# Fitting a nanobody to the aromatic surface of a DUF1905 protein

The site on this DUF1905 domain-containing protein from Rhizobiaceae posed a problem of mixed chemistry. Aromatic rings, leucines and a proline lay across strands and loops, interspersed with serines, asparagines and charged groups. A binder had to cover the nonpolar parts without stranding the polar ones away from water. All structures and binding effects described here came from computation, and none was measured.

Target sequence: MSATGQVIRFEAEVIRFDGAGGWHAVFLPDDAASEARFFGRPNALGSIAVIVDVNTSSARTSLFPDKQRQSFLLPLNARLRKDAEITAGDRIAVVLTLID

Starting nanobody: QVQLQESGGGLVQAGGSLRLSCAASGHTDDIYAMGWFRQAPGKEREFVGAISLYGGSTSYADSVKDRFTISRDNAKNTVYLEMNNLKPEDTAVYYCAANGDFASPGLSPSDYDYWGQGTQVTVSS

Predicted starting complex, target first:
């Protein structure tokens, strides 16, 4: 896949969700969510493909829409969290590159 | 490693209803979407519907839209397919699938990494 070139930068707190295997994610703050909506290309489920960079680690994932907050959830899988040395409650700097 | 187990299939009369369940176990913290596919004899496996496990967004094939509903219970790692107003054309083996790659889930079987063994749904006229 090729990137669209749009880069979005923000800080957010890592949240752990109950149930589903201990999912971790951040919510995009309002400005970042607006950029993602404007420049993103959602799939059939409304998700937007991205490359995420946190600290020195990178991964492919998606932004998942969150209608309640008019925003997106950015999942942080176990491998990314281990490589970037992050845990729930951390405030992290995130760089997203929109793709496809 | 994710294991998917479907249940709830069976024989039902046209116009009837049925609820399928799919329980996910194993390393489920890395799945982000679950979907349902079906395969009738002599046909290709076709998309039925999918749900995002983070925001709950759903998508459905046009042929089942307004008759089928996907829901989830994240506490049990379980997704349901509620099928109403069933037609003989809905007869198929129904498969649960899960996306284990963090790319966006799609409508193609190749977008899903984990599969159940299937459950038979037979709709009699």
């Amino acid at each position: 896949m090729s990137a669209t070139g749009q880069v979005i930068r923000f800080e957010a707190e890592v949240i752990r969700f109950d149930g589903a295997g201990g999912w971790h994610a951040v919510f995009l703050p309002d400005d970042a969510a607006s950029e993602a909506r404007f420049f993103g290309r959602p799939n059939a489920l409304g998700s937007i493909a991205v490359i995420v960079d946190v600290n020195t680690s990178s991964a492919r994932t998606s932004l998942f829409p969150d209608k309640q907050r008019q925003s997106f959830l950015l999942p942080l899988n176990a491998r990314l969290r281990k490589d970037a040395e992050i845990t729930a409650g951390d405030r992290i700097a995130v760089v997203l590159t929109l793709i496809d | 490693q994710v294991q998917l187990q479907e249940s709830g299939g069976g024989l039902v009369q046209a116009g009837g209803s049925l609820r399928l369940s799919c329980a996910a176990s194993g390393h489920t913290d890395d799945i982000y979407a679950m979907g349902w596919f079906r395969q009738a004899p002599g046909k290709e496996r076709e998309f039925v519907g999918a749900i995002s496990l983070y925001g709950g967004s759903t998508s459905y094939a046009d042929s089942v839209k307004d008759r089928f509903t996907i829901s989830r219970d994240n506490a049990k790692n379980t997704v349901y397919l509620e099928m109403n107003n069933l037609k003989p054309e809905d007869t198929a083996v129904y498969y649960c699938a899960a996306n284990g790659d963090f790319a966006s889930p799609g409508l193609s079987p190749s977008d899903y990494d984990y599969w159940g063994q299937g459950t038979q749904v037979t709709v009699s006229s």

Residues are numbered sequentially along each chain, not by an antibody scheme. In the starting model, the binder's Tyr32 in CDR1 and Tyr54 in CDR2 both rested against the target's Phe64 and Pro75. From CDR3, Phe102 and Ser104 made hydrogen bonds to the target's Ser62. Each variant was built from the best design so far and compared with it.

## Tyr54 to Arg

Changing Tyr54 to Arg in CDR2 was predicted to be deleterious. The tyrosine had lain among the target's Trp23, Phe64, Leu73 and Pro75, whereas the arginine variant could not be placed reliably. A flexible, charged side chain was probably a poor substitute for a ring in such nonpolar surroundings. Tyr54 stayed.

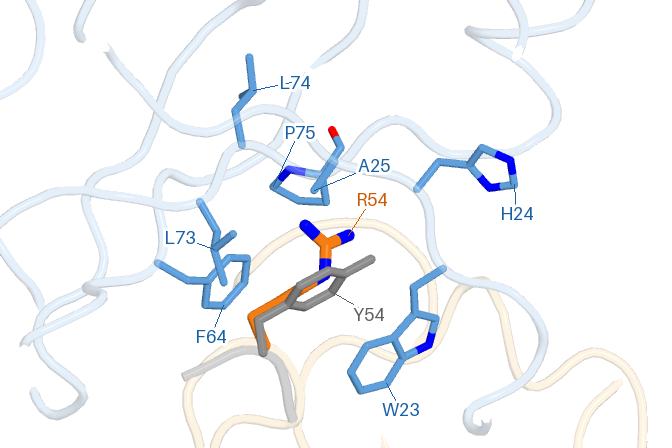
Tyr54 to Arg, laid onto the earlier pose near the target's Trp23, Phe64, Leu73 and Pro75, with the old side chain gray, the new one orange and target residues blue. The close-ups each come from a single predicted structure, whose polar contacts are dashed; the discussion ignores those that don't recur across predictions.

## Ala103 to Gln

Ala103 to Gln, in CDR3, was predicted to be neutral. Both side chains only grazed the target's Ser62, so the added amide found no new partner. The binder's Leu53 lost contact with the target's Trp23 at no evident cost. The change was not kept.

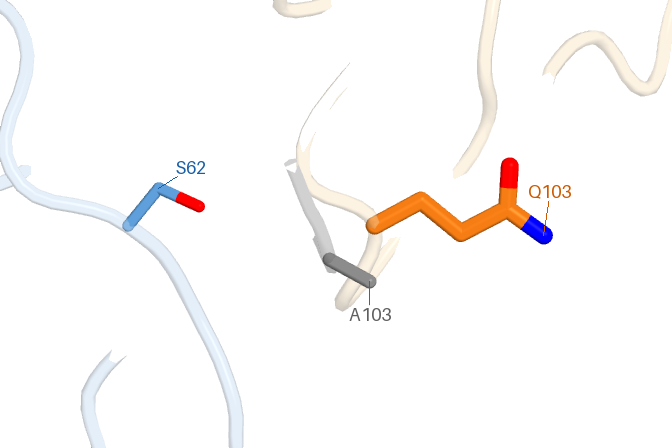
Ala103 to Gln beside the target's Ser62.

## Tyr32 to Gly

The predicted effect of Tyr32 to Gly in CDR1 was strongly positive. The tyrosine had covered the target's Phe64 and Pro75, while glycine merely brushed Trp23 and Phe64, and the binder shifted its pose. Its Tyr54 left Pro75 and gained contact and a hydrogen bond with the target's Asp66. Its Phe102 reached Trp23 as Leu53 moved away from that residue.

The large ring at position 32 may have prevented the other loops from settling, which would explain why giving up a contact paid off. This variant became the best design so far.

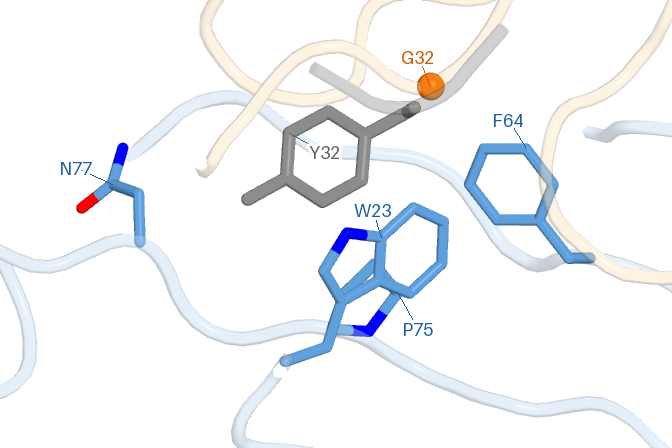
Tyr32 to Gly near the target's Trp23, Phe64, Pro75 and Asn77.

## Ser57 to Gly

Ser57 to Gly, in CDR2, was expected to hurt badly. Either residue had only marginal contact with the target's Leu45, so local contacts did not explain the result. Farther away, the binder's Tyr54 lost its hold on the target's Asp66, and Phe102 parted from Trp23. Glycine may have made this loop too flexible, and Ser57 was retained.

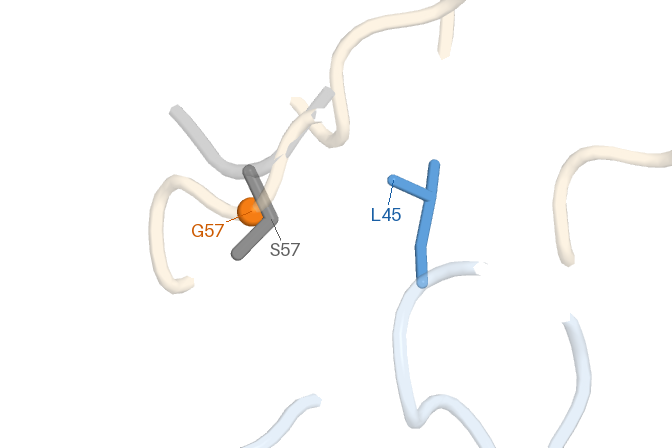
Ser57 to Gly next to the target's Leu45.

## Phe102 to Tyr

Changing Phe102 to Tyr in CDR3 was predicted to be very damaging. The phenylalanine had sat against the target's Trp23, Phe64, Pro75 and Asn77, with its main chain hydrogen-bonded to Ser62. Tyrosine kept much of this but lost Trp23 and the backbone-to-backbone bond with Ser62. The binder's Tyr54 also separated from the target's Asp66.

The likely cause was a snug, largely nonpolar pocket with neither room nor a partner for a hydroxyl. The change was dropped.

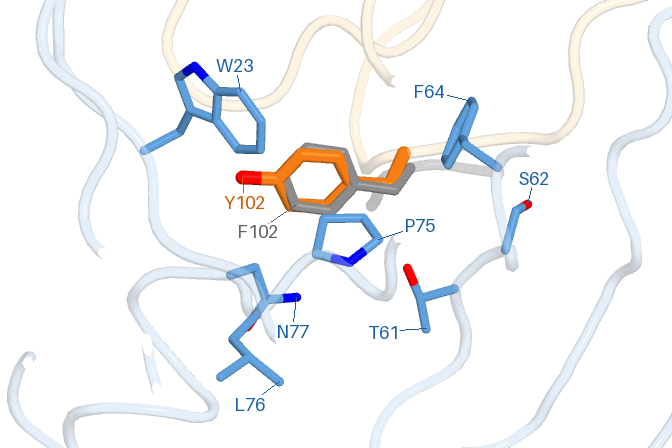
Phe102 to Tyr among the target's Trp23, Ser62, Phe64, Pro75 and Asn77.

## Ser52 to Pro

For Ser52 to Pro in CDR2, the predicted effect was strongly negative. Serine had touched the target's Leu45, but proline made no consistent contact. The binder's Ser57 gained a hydrogen bond to the target's Lys67, while Tyr54 lost Asp66. Proline restricts the backbone and removes its amide hydrogen, which may have distorted the loop. It was not carried forward.

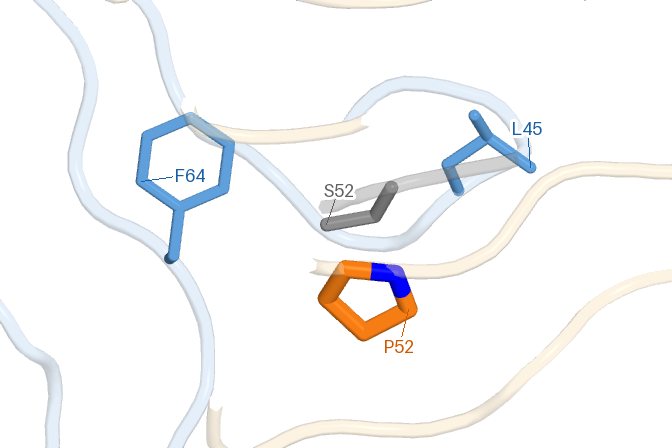
Ser52 to Pro near the target's Leu45 and Phe64.

## Phe102 to Val

Phe102 to Val was predicted to be highly deleterious. The ring's contacts with the target's Trp23, Phe64, Pro75 and Asn77 gave way to a model with no dependable binding arrangement. Valine is nonpolar but presumably too short to span the pocket. Together with the tyrosine result, this suggested a need for both the reach of phenylalanine and its nonpolar tip. Phe102 remained.

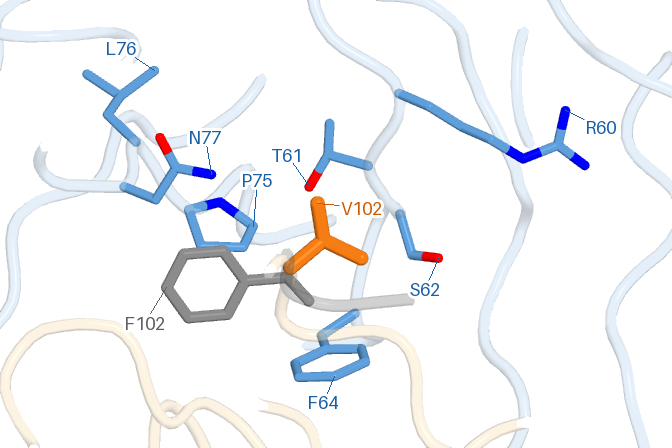
Phe102 to Val near the target's Ser62, Phe64, Pro75 and Asn77.

## Asp101 to Ser

Asp101 to Ser, also in CDR3, was expected to hurt severely. The aspartate had made only glancing contact with the target's Arg60, Thr61 and Asn77, yet without it the binder's position became uncertain. Those contacts did not account for so large an effect. The carboxylate may have complemented the charge of Arg60 or helped to shape its own loop. Asp101 was left in place.

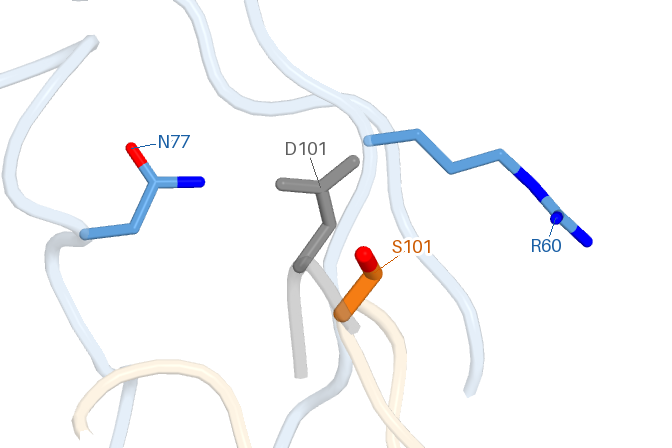
Asp101 to Ser near the target's Arg60 and Asn77.

## Ala33 to Ile and Ser52 to Thr

Together, Ala33 to Ile in CDR1 and Ser52 to Thr in CDR2 were predicted to be beneficial. Alanine had made no lasting contact, whereas Ile33 reached the target's Leu45 and Phe64. Thr52 kept the serine's contact with Leu45 and added Phe64. Meanwhile, the binder's Tyr54 gave up Phe64 and its Pro105 gave up Leu45.

Both branched side chains plausibly filled space over the same nonpolar patch, though their separate contributions were unknown. Both entered the best design so far.

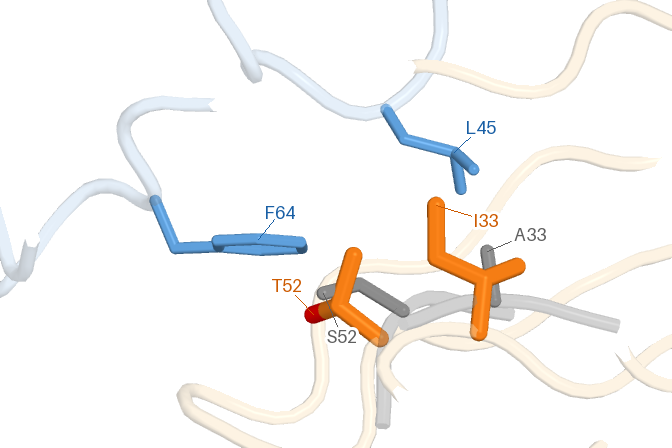
Ala33 to Ile and Ser52 to Thr beside the target's Leu45 and Phe64.

## Gly32 to Pro

Gly32 to Pro was predicted to be tolerated, with no clear gain. Proline sat more firmly than glycine against the target's Trp23 and Phe64. The binder's Ala103 gained contact with the target's Arg60, and Leu107 with Ala44 and Leu45, but Ser104 lost its backbone hydrogen bond to Ser62. Position 32 thus seemed to have room for a compact residue, despite the earlier trouble with tyrosine. Gly32 stayed.

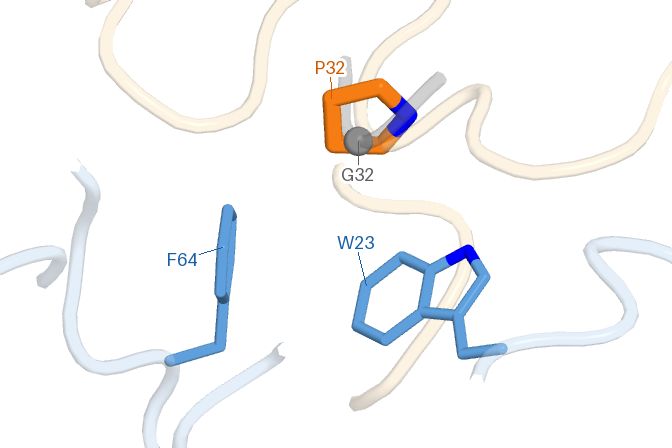
Gly32 to Pro beside the target's Trp23 and Phe64.

## Ile31 to Trp and Leu53 to Asn

The combination of Ile31 to Trp in CDR1 and Leu53 to Asn in CDR2 was predicted to be very harmful. The backbone of Ile31 had hydrogen-bonded to the target's Trp23, which the new tryptophan only skimmed. Asn53 touched Trp23, where leucine had made no regular contact.

The binder's Thr28 gained a backbone hydrogen bond to Trp23, and Pro105 met the target's Asn43. However, Phe102 lost Trp23 and Ser104 lost its backbone bond to Ser62. Rearrangement around Trp23 may have unsettled CDR3, but neither change could be blamed alone. Both were discarded.

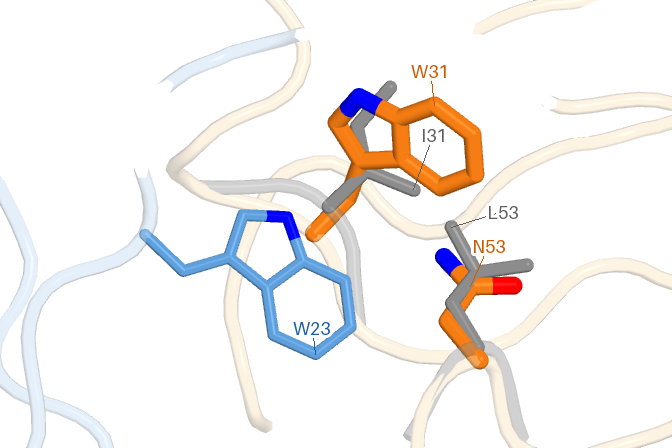
Ile31 to Trp and Leu53 to Asn around the target's Trp23.

## Thr52 to Ile

Thr52 to Ile was predicted to be advantageous. Isoleucine kept the contacts with the target's Leu45 and Phe64 and extended to Pro65. The binder's Ser57 also gained a hydrogen bond to the backbone of Leu45. Replacing a hydroxyl with more hydrocarbon, while keeping the branched shape, probably suited this nonpolar patch. The variant became the best design so far.

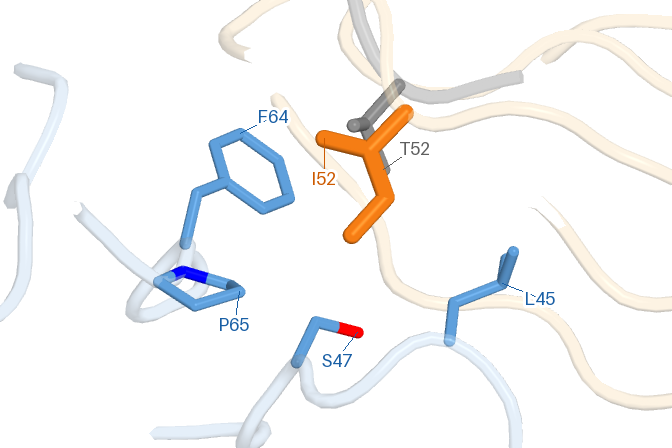
Thr52 to Ile among the target's Leu45, Ser47, Phe64 and Pro65.

## Tyr54 to Trp

The predicted effect of Tyr54 to Trp was neutral. By this stage the tyrosine lay against the target's Phe17, Trp23, Asp66 and Leu73, with a hydrogen bond to Asp66. Tryptophan gave up that bond but kept the contacts and added Phe27. The larger ring may have offset the lost bond. Tyr54 was retained.

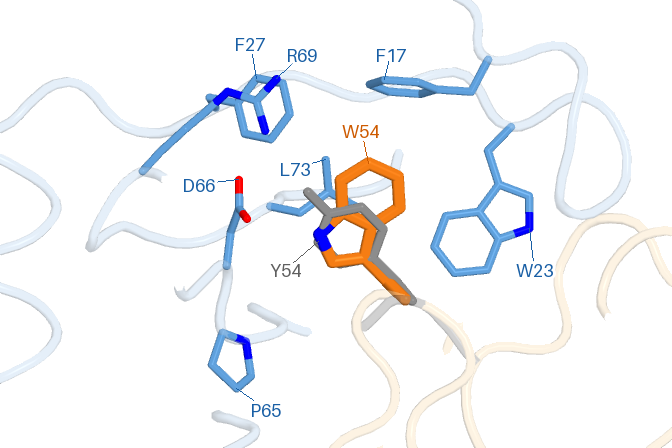
Tyr54 to Trp among the target's Phe17, Trp23, Phe27, Asp66 and Leu73.

## Ala50 to Phe and Pro105 to Lys

Ala50 to Phe in CDR2, paired with Pro105 to Lys in CDR3, was predicted to be severely damaging. The alanine had lightly touched the target's Leu45, and the proline its Asn43. With both replaced, no credible pose emerged. The ring may have crowded Leu45, or losing proline may have loosened CDR3, and the pair could not distinguish these possibilities. Neither change was kept.

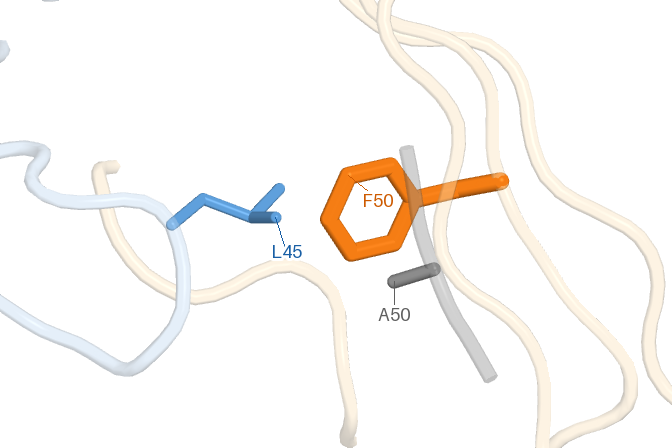
Ala50 to Phe near the target's Leu45.

## Ile52 to Arg

Ile52 to Arg was expected to hurt. Arginine still reached the target's Leu45, Phe64 and Pro65, and even hydrogen-bonded to the Leu45 backbone. However, the binder's Ser57 lost its own bond to that backbone, Ile33 lost Phe64, and Ser104 lost a hydrogen bond to the target's Ser47. A long, charged side chain apparently covered the patch at its neighbours' expense. Ile52 stayed.

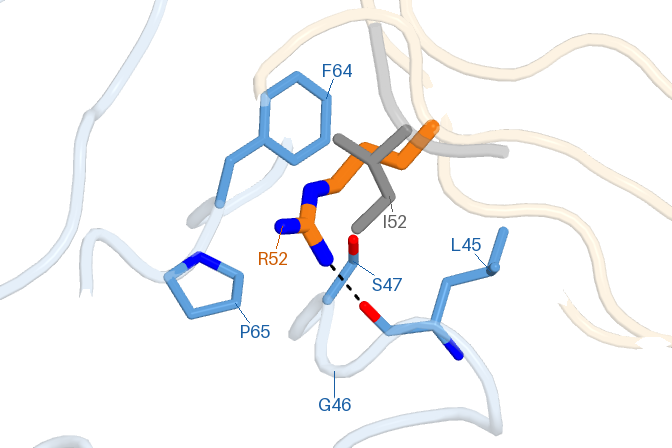
Ile52 to Arg near the target's Leu45, Ser47, Phe64 and Pro65.

## Tyr54 to Phe and Ser57 to Arg

Making Tyr54 to Phe and Ser57 to Arg together was predicted to be harmless, though no improvement. Phenylalanine kept the target's Phe17, Trp23 and Leu73 but lost Asp66 entirely. Arg57 preserved the hydrogen bond to the target's Leu45 backbone and added contact with that residue.

One change could have masked the other. Still, as with tryptophan, the ring at position 54 appeared to matter more than the bond to Asp66. The pair was not adopted.

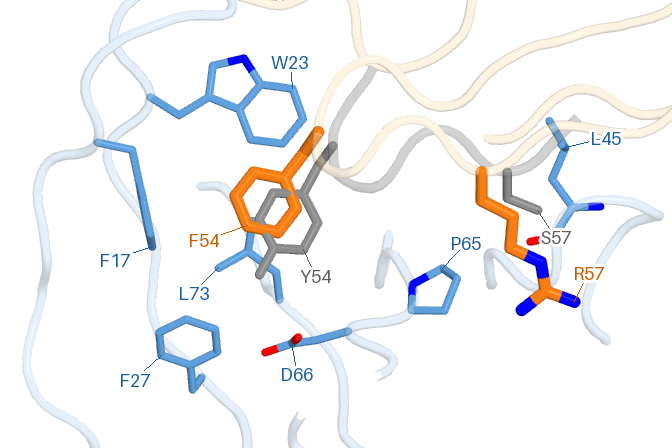
Tyr54 to Phe and Ser57 to Arg, with the target's Phe17, Trp23, Leu45, Asp66 and Leu73.

## Ser59 to Phe

Ser59 to Phe, in CDR2, was predicted to be harmful. Serine had fitted against the target's Ala44 and Leu45, while phenylalanine kept only Leu45. The binder's Ile52 and Ser57 lost their contact and hydrogen bond, respectively, with Leu45, and Ser104 lost its bond to the target's Ser47.

New interactions of the Ser104 backbone with the target's Asn43, and of Leu107 with Ala44, did not compensate. The ring probably crowded this target loop, and Ser59 was kept.

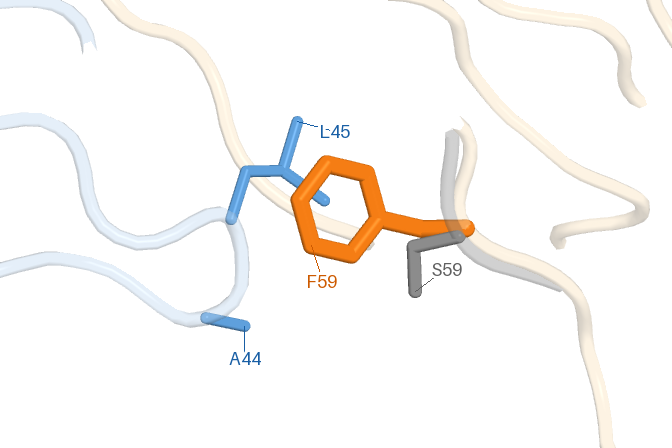
Ser59 to Phe beside the target's Ala44 and Leu45, with the old binder laid onto the new pose.

## The final design

The best design overall differed from the start by Tyr32 to Gly, Ala33 to Ile and Ser52 to Ile, the last reached by way of threonine. It was predicted to bind far better than the starting nanobody, and its interface was modelled with confidence.

Final sequence: QVQLQESGGGLVQAGGSLRLSCAASGHTDDIGIMGWFRQAPGKEREFVGAIILYGGSTSYADSVKDRFTISRDNAKNTVYLEMNNLKPEDTAVYYCAANGDFASPGLSPSDYDYWGQGTQVTVSS

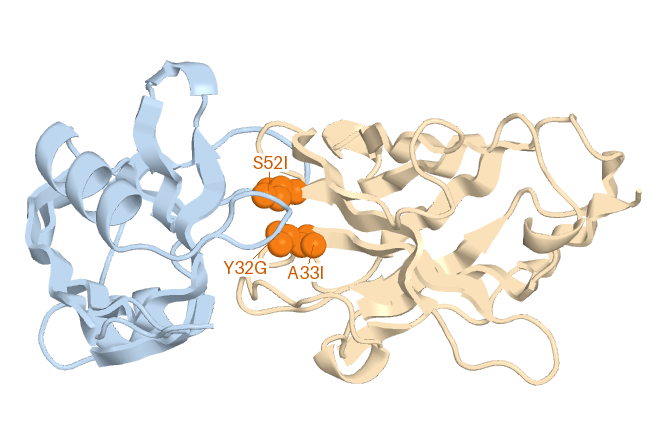
The final complex, with the target pale blue, the binder pale orange and the side chains that differ from the start shown as orange spheres.

## What this target wants from a binder

The predictions favored nonpolar side chains of suitable size in three places. The binder's Phe102 occupied the pocket lined by the target's Trp23, Phe64, Pro75 and Asn77, where neither tyrosine nor valine could replace it. Position 54 suited an aromatic ring against the target's Phe17, Trp23 and Leu73, with the hydrogen bond to Asp66 apparently optional. Isoleucines at 33 and 52 covered the target's Leu45 and Phe64, although Ile33 was never introduced alone.

Around these, the models favored glycine or proline at binder position 32, serine at 59 and aspartate at 101. Hydrogen bonds completed the interface, running from Ser57 to the target's Leu45 backbone, from the Phe102 backbone to its Ser62, and from Ser104 to its Ser47 and Ser62.

The predictions argued against large rings at 32 and 59, arginine at 52 or 54, proline at 52 and glycine at 57. The paired changes at 31 and 53, and at 50 and 105, were also disfavored. Overall, added bulk was expected to help where it filled nonpolar space and left the neighbouring loops well seated.